# Mutating a minibinder against a WXG100 protein

The target was a WXG100 family type VII secretion target from Actinomycetes.

Target sequence: MPTFENPAADADEVQAALRALAHATRSIDDPRQVYSVLGSLTSAIASLSQSLHQLAAFHDGEVKKGVWVAGDSRAGRVATYQVSWELHRAGEILRQVSESIASAHNAESRITYTHRDFPDLSEAPHRSAGQGLSL

Starting binder: DDDDDDDEEEIKEMIKQLRSLVKELFSLAKRYGFGVGIVRAFSDQVDIIFFHVRGEDGDDLELIKELLKFAISQLKDLLSEFKRARRRRDDDDD

The two are predicted to dock like this:
């Protein structure tokens, strides 16, 4: 359950959810699931990109929390800069990944599926993830 | 002192190099139509080094040199990736 207040706990839930998604996507047989997953992942990756930038900003010296102080050594200061550099880079890469997934999501919305056993019924995979087939 | 003057001159040259790399990368990204977002991200990180130069870390010349060397190395690697990607596009046009 997301906490919105405990980033370590929320990160653990992300890890568990991504593992579950990797297993669940092995058995997709409903094109509405593909459309829904792509839409959700577009938003999820954009949120992850933002989180990486926020973690990087912790090391940029813009925010102090309580009594925590970065180490005084030159090696430690270099490390804080390097961590921030890598996390901002990763955040931008994820933003681009989200754009690619969004493009796939949009292309998926243009696919029309025909039900094999009921060819007069058209499935509408790009309408709503929660509706299911109407008869 | 004389050693500090040499270090300060070295730092000035590294800053000029860093700015030149950023400018070249933006020019290439605009010409190629890709990679502007990555160049922007790196440019923003370079600005953080300039914050350190002007702030409380500015007297630690060895720290400033290490940050500049790291950033220059990263931008040179990115520049190489852009030039390699351009070469592949030019070859495909033939």
């Amino acid at each position: 359950m997301p906490t919105f207040e405990n980033p370590a706990a929320d990160a653990d839930e992300v890890q568990a959810a991504l593992r579950a998604l990797a297993h669940a996507t092995r058995s997709i047989d409903d094109p509405r699931q593909v459309y829904s997953v792509l839409g959700s992942l577009t938003s999820a990756i954009a949120s992850l990109s933002q989180s990486l930038h926020q973690l990087a900003a912790f090391h940029d010296g813009e925010v102090k929390k309580g009594v925590w102080v970065a180490g005084d050594s030159r090696a430690g200061r270099v490390a804080t800069y390097q961590v921030s550099w890598e996390l901002h880079r990763a955040g931008e890469i994820l933003r681009q990944v989200s754009e690619s997934i969004a493009s796939a999501h949009n292309a998926e919305s243009r696919i029309t599926y025909t039900h094999r056993d009921f060819p007069d019924l058209s499935e509408a995979p790009h309408r709503s993830a929660g509706q299911g087939l109407s008869l | 002192d004389d050693d500090d003057d040499d270090d300060e001159e070295e730092i000035k040259e590294m800053i000029k190099q860093l700015r030149s790399l950023v400018k070249e990368l933006f020019s290439l990204a605009k010409r190629y139509g890709f990679g502007v977002g990555i160049v922007r991200a790196f440019s923003d990180q370079v600005d953080i080094i300039f914050f350190h130069v002007r702030g409380e870390d500015g007297d630690d010349l060895e720290l400033i040199k290490e940050l500049l060397k790291f950033a220059i190395s990263q931008l040179k690697d990115l520049l190489s990736e852009f030039k390699r990607a351009r070469r592949r596009r030019d070859d495909d046009d033939d």

Every structure and outcome here reflects a computed view of the interface, not a laboratory measurement.

## 1. D57Y + F70G

Binder Asp57 formed a salt bridge with target Arg77, and binder Phe70 lay against target Tyr81, Gln82 and Trp85. The predicted affinity conferred by D57Y + F70G trailed far behind that of the starting design, which remained the current lead. No reliable pose emerged; losing either the charge pair or the aromatic ring could have been responsible.

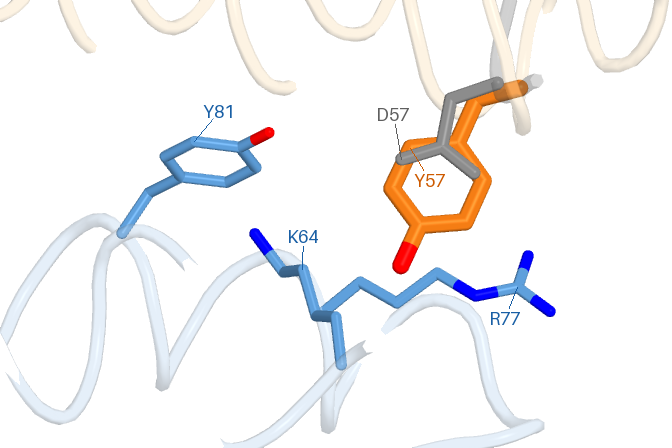
D57Y beside target Lys64, Arg77 and Tyr81, with the old side chain gray, the new one orange and target residues blue. Here and below, any dashes link polar atoms that lie close in one sampled model; a bond that most other predictions lack is treated as absent in the text.

## 2. D60A + E62S + L67I + F70Y

Binder Asp60 and Glu62 met target Arg74, while binder Leu67 and Phe70 together covered target Val78, Tyr81, Gln82 and Trp85. With these mutations, the binder was predicted to bind far more loosely. Its placement was uncertain, and the lost Asp60 charge could have mattered as much as the reshaped hydrophobic patch.

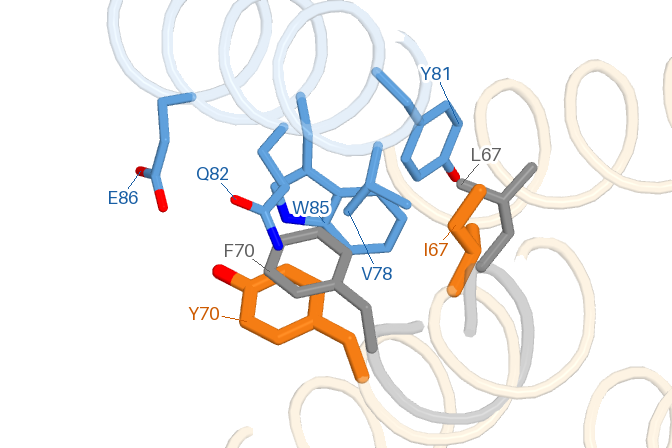
F70Y and L67I, overlaid on the earlier pose, near target Val78, Tyr81, Gln82 and Trp85.

## 3. G37N + I48A

In the binder's second helix, Gly37 grazed target Glu92 and Arg95, and Ile48 rested on target Tyr81. Introduced together, G37N + I48A compromised the predicted affinity. No dependable contacts could be read, though alanine plausibly left the tyrosine less covered.

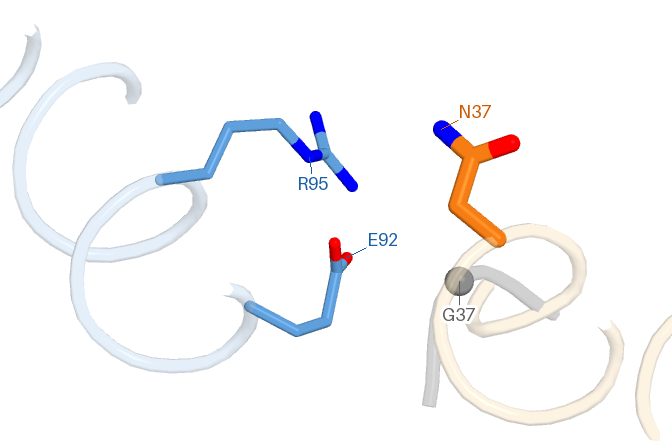
G37N near target Glu92 and Arg95.

## 4. F42L + L63Y + L67Y + F70H

Binder Phe42, Leu63, Leu67 and Phe70 lined the target helix from Arg74 to Arg89. The computed affinity of this candidate fell far below the current lead's. It found no convincing pose, perhaps because reshaping so much of the nonpolar face and adding polar groups spoiled the fit.

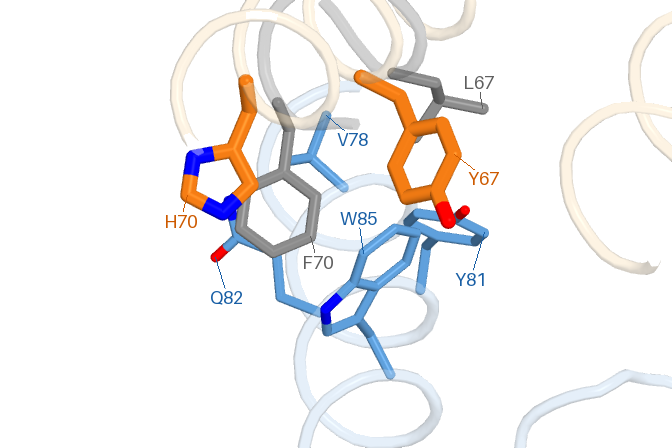
F70H and L67Y, superposed on the earlier pose, with target Val78, Tyr81, Gln82 and Trp85.

## 5. A29V

Ala29, in the binder's first helix, made no lasting contact with the target. Once it carried A29V, the binder was expected to bind more loosely. Valine made no steady contact either, but binder Gln45 lost its backbone hydrogen bond to target Tyr81. The bulkier, branched side chain may have acted indirectly by shifting the binder's helices.

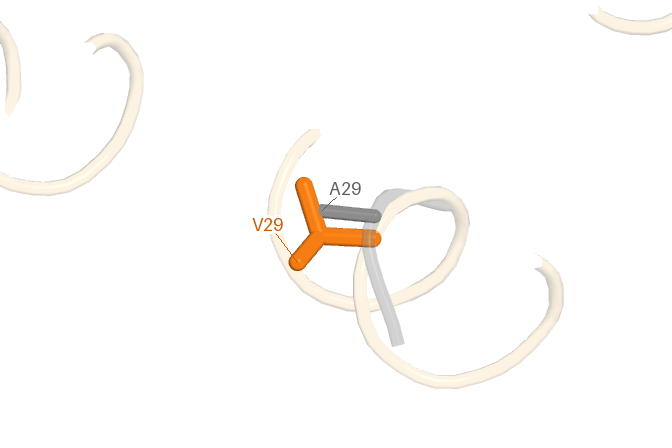
A29V, with the old binder laid onto the new pose and no target residue near enough to draw.

## 6. I49K + L63Y

Binder Ile49 touched target Tyr81, and binder Leu63 lay against target Arg74 and Arg77. Placed in the binder, I49K + L63Y severely reduced the modelled affinity. The pose was unresolved; a charge beside the tyrosine ring or extra bulk against the arginines might each have been costly.

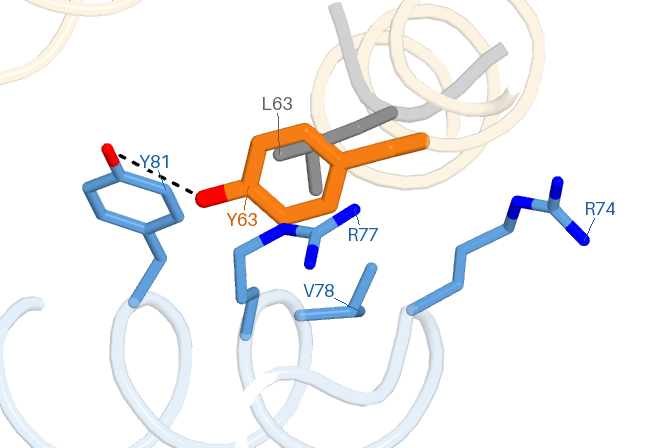
L63Y among target Arg74, Arg77, Val78 and Tyr81.

## 7. A41P + D57E + E62S + L63R

Binder Ala41 touched target Glu92, while binder Asp57, Glu62 and Leu63 engaged the target's Arg74 and Arg77 pair. The affinity predicted for this combination lagged far behind the current lead's. No trustworthy complex formed. Proline could have disrupted the second helix, and the new arginine could have repelled the target's own.

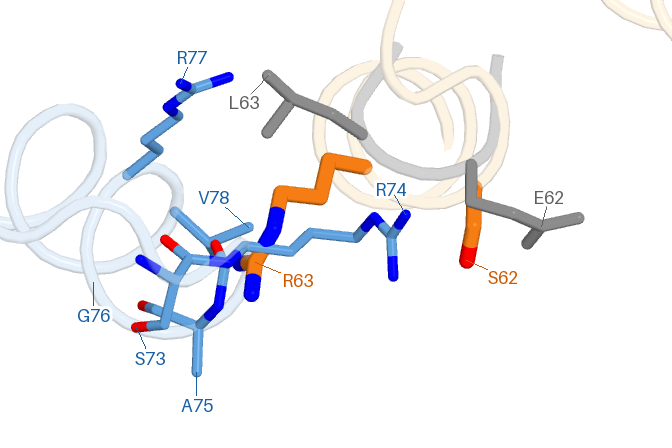
L63R and E62S, laid onto the earlier pose, near target Arg74, Arg77 and Val78.

## 8. F42Y

Binder Phe42 sat against target Trp85 and Arg89. With F42Y alone, the binder was predicted to hold the target far more loosely. The added hydroxyl was evidently costly in this background, but without a settled pose the contacts could not explain why.

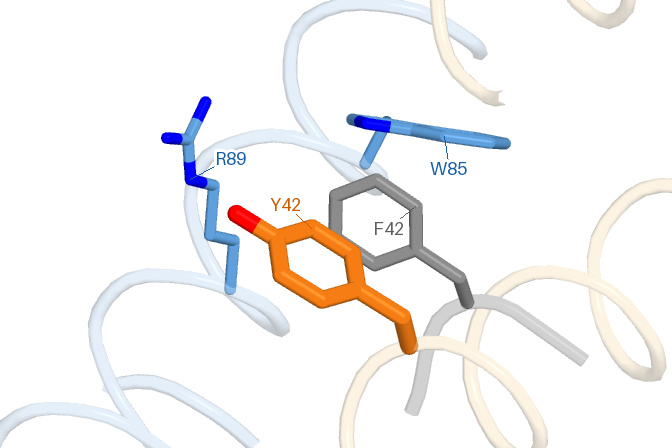
F42Y, overlaid on the earlier pose, beside target Trp85 and Arg89.

## 9. I49P + E62S

Binder Ile49 contacted target Tyr81, and binder Glu62 contacted target Arg74. Introducing I49P + E62S lowered the computed affinity. The binding mode was unclear, although proline, which lacks a backbone amide hydrogen, may have weakened the second helix.

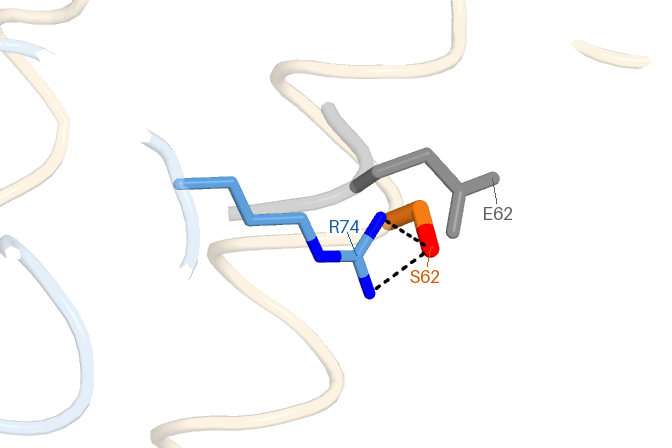
E62S next to target Arg74.

## 10. E62L

Glu62, in the binder's third helix, leaned on target Arg74 without forming a salt bridge. The predicted affinity conferred by E62L exceeded that of the starting design, and this candidate became the current lead. Leucine kept the same contact, suggesting that this position benefited more from covering the arginine's aliphatic stem than from offering an opposite charge.

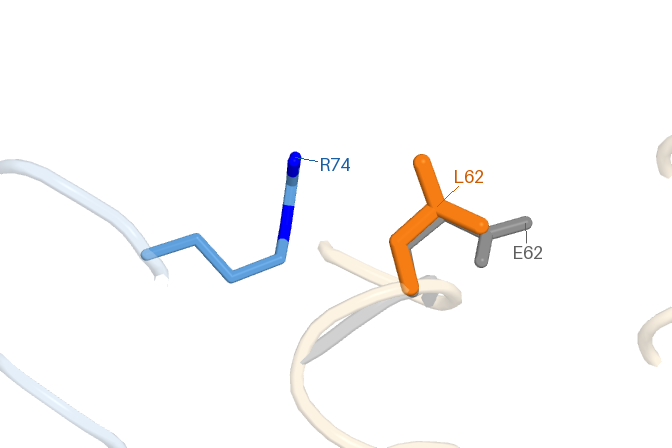
E62L next to target Arg74.

## 11. L62E + L67F

Binder Leu62 now lay on target Arg74, and binder Leu67 on target Val78 and Tyr81. Once the reversion L62E was paired with L67F, the binder was modelled as binding far more weakly. It could not be placed reliably. Beyond undoing the previous gain, the pair may have forced too large a ring into a space suited to leucine.

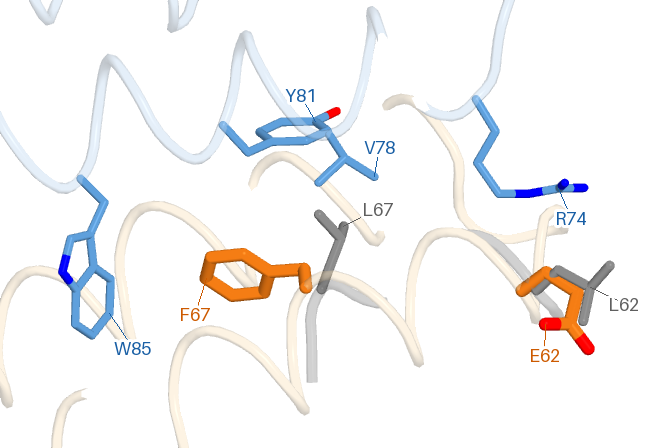
L67F and L62E with target Arg74, Val78, Tyr81 and Trp85.

## 12. D60S + L75S

Binder Asp60, in a loop, made a salt bridge to target Arg74, while binder Leu75 only brushed target Trp85. Brought into the current lead, D60S + L75S sharply compromised the expected affinity. No firm pose remained. The missing charge could have mattered, as could poorer packing within the binder around Ser75.

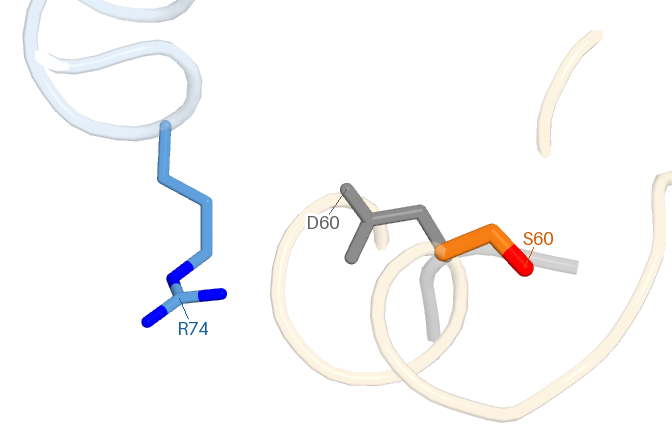
Binder mutation D60S near target Arg74.

## 13. F42M + I49Y + F70L + Q74E

Binder Phe42, Ile49 and Phe70 gathered around target Tyr81 and Trp85, and binder Gln74 hydrogen-bonded to that tryptophan. This candidate's predicted affinity fell far short of the current lead's.

Binder Met42 retained the old contacts, and Tyr49 touched both target rings and hydrogen-bonded to the Tyr81 backbone. Binder Ile38 and His52 also gained contacts. However, binder Leu70 reached only target Gln82, and binder Glu74 lost the hydrogen bond and sat near target Glu86. Binder Gln45 lost its hydrogen bonds to target Tyr81 and His88, and binder Ile48 left Tyr81. These losses and the charge repulsion probably outweighed the gains.

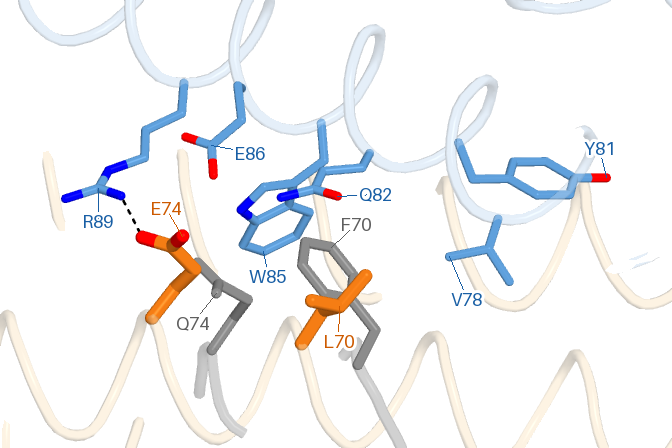
F70L and Q74E facing target Tyr81, Gln82, Trp85 and Glu86.

## 14. F42W + L67D

Binder Phe42 touched target Trp85 and Arg89, and binder Leu67 touched target Val78 and Tyr81. With F42W + L67D in place, the binder was expected to bind much more loosely. The pose was indeterminate. Burying aspartate against a hydrophobic patch was a likely penalty, though the larger tryptophan could have contributed.

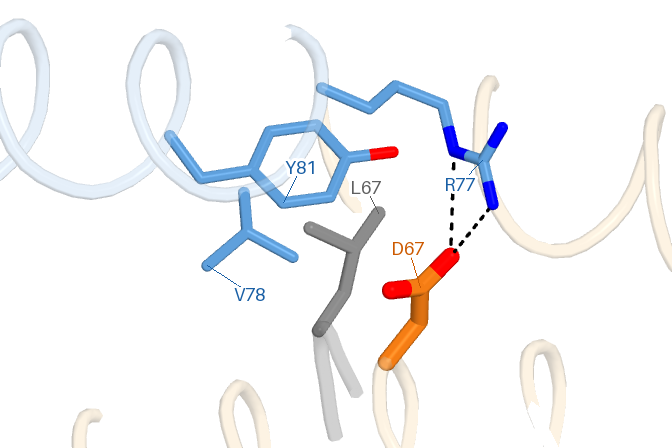
L67D near target Arg77, Val78 and Tyr81.

## 15. F42Y + I48K

Binder Phe42 still lay against target Trp85 and Arg89, and binder Ile48 against target Tyr81. Introduced together, F42Y + I48K improved the predicted affinity, and both joined E62L in the current lead.

Binder Tyr42 kept its packing and added a hydrogen bond to target Arg89. Binder Lys48 formed a salt bridge with target Asp60 and a hydrogen bond to target His88, while binder Gln45 lost its own bond to that histidine. Since F42Y alone had fared badly, its effect apparently depended on Lys48, Leu62 or both.

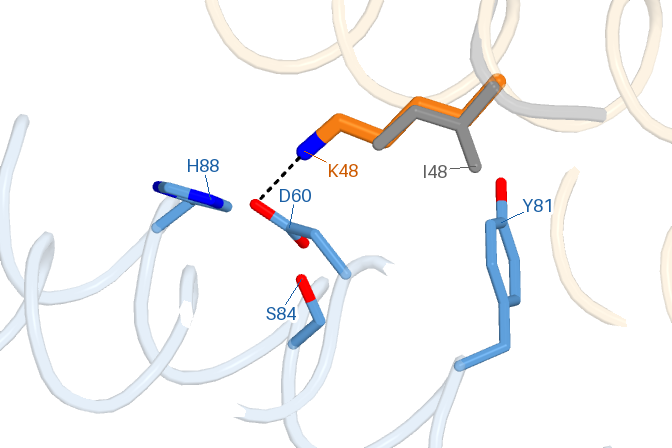
I48K among target Asp60, Tyr81, Ser84 and His88.

## 16. G35D + V39P + Q45M + G58D

Binder Gln45 made a backbone hydrogen bond to target Tyr81 and touched target Trp85 and His88; binder Gly35, Val39 and Gly58 had no persistent target contacts. The modelled affinity conferred by these mutations exceeded the current lead's, and all were kept.

Binder Met45 preserved the hydrogen bond and nestled against target Tyr81, Ser84, Trp85 and His88. Binder Asp35 formed a salt bridge with target Arg95 and touched Gln96, albeit near the like-charged Glu99. Binder Pro39 and Asp58 made no steady contacts. Meanwhile, the salt bridges from binder Lys48 and Asp57 disappeared, as did binder Ala41's contact with target Glu92. A flexible, nonpolar methionine among the rings and the new charge pair plausibly compensated, but no mutation was tested alone.

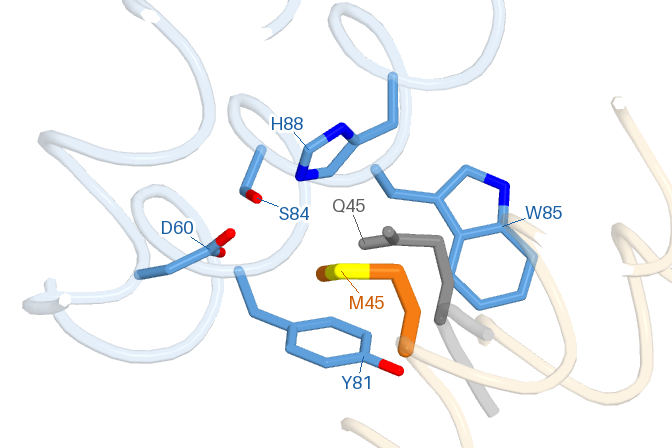
Q45M with target Tyr81, Ser84, Trp85 and His88.

## The resulting design

The last candidate was the best overall and was predicted to bind far better than the starting design. It carried G35D + V39P + F42Y + Q45M + I48K + G58D + E62L.

Final binder: DDDDDDDEEEIKEMIKQLRSLVKELFSLAKRYGFDVGIPRAYSDMVDKIFFHVRGEDDDDLLLIKELLKFAISQLKDLLSEFKRARRRRDDDDD

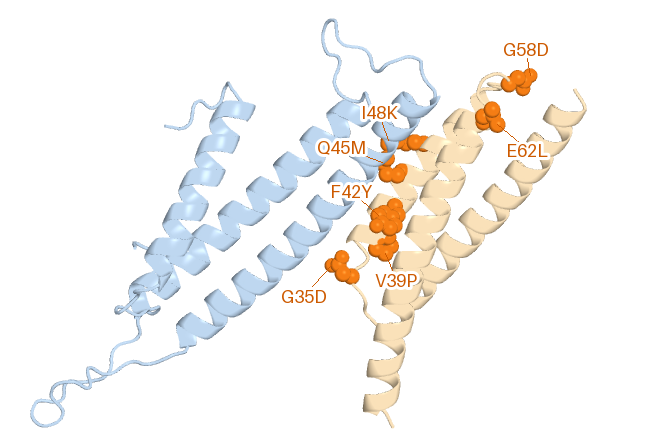
The final complex, with the target pale blue, the binder pale orange and side chains that differ from the start as orange spheres.

## What this target wants

The predictions favored a largely hydrophobic face over target Val78, Tyr81 and Trp85, supplied by binder Met45, Val46, Ile49, Leu67, Phe70 and Ala71, with neutral Gln74 hydrogen-bonding to the tryptophan. Even target Arg74 suited nonpolar neighbors, the leucines at binder positions 62 and 63.

Around that core, the favored design placed aspartate at binder position 35 near target Arg95, and lysine at 48 near target Asp60. Binder position 42 suited an aromatic ring against target Trp85 and Arg89: phenylalanine, or tyrosine when binder Lys48 and Leu62 accompanied it.

The predictions argued against replacing binder Ile49, Leu63, Leu67 or Phe70, putting charge into the hydrophobic face, or placing an acid near target Glu86, although all that evidence came from combined mutations. They also disfavored valine at binder position 29, which had no steady contact with the target.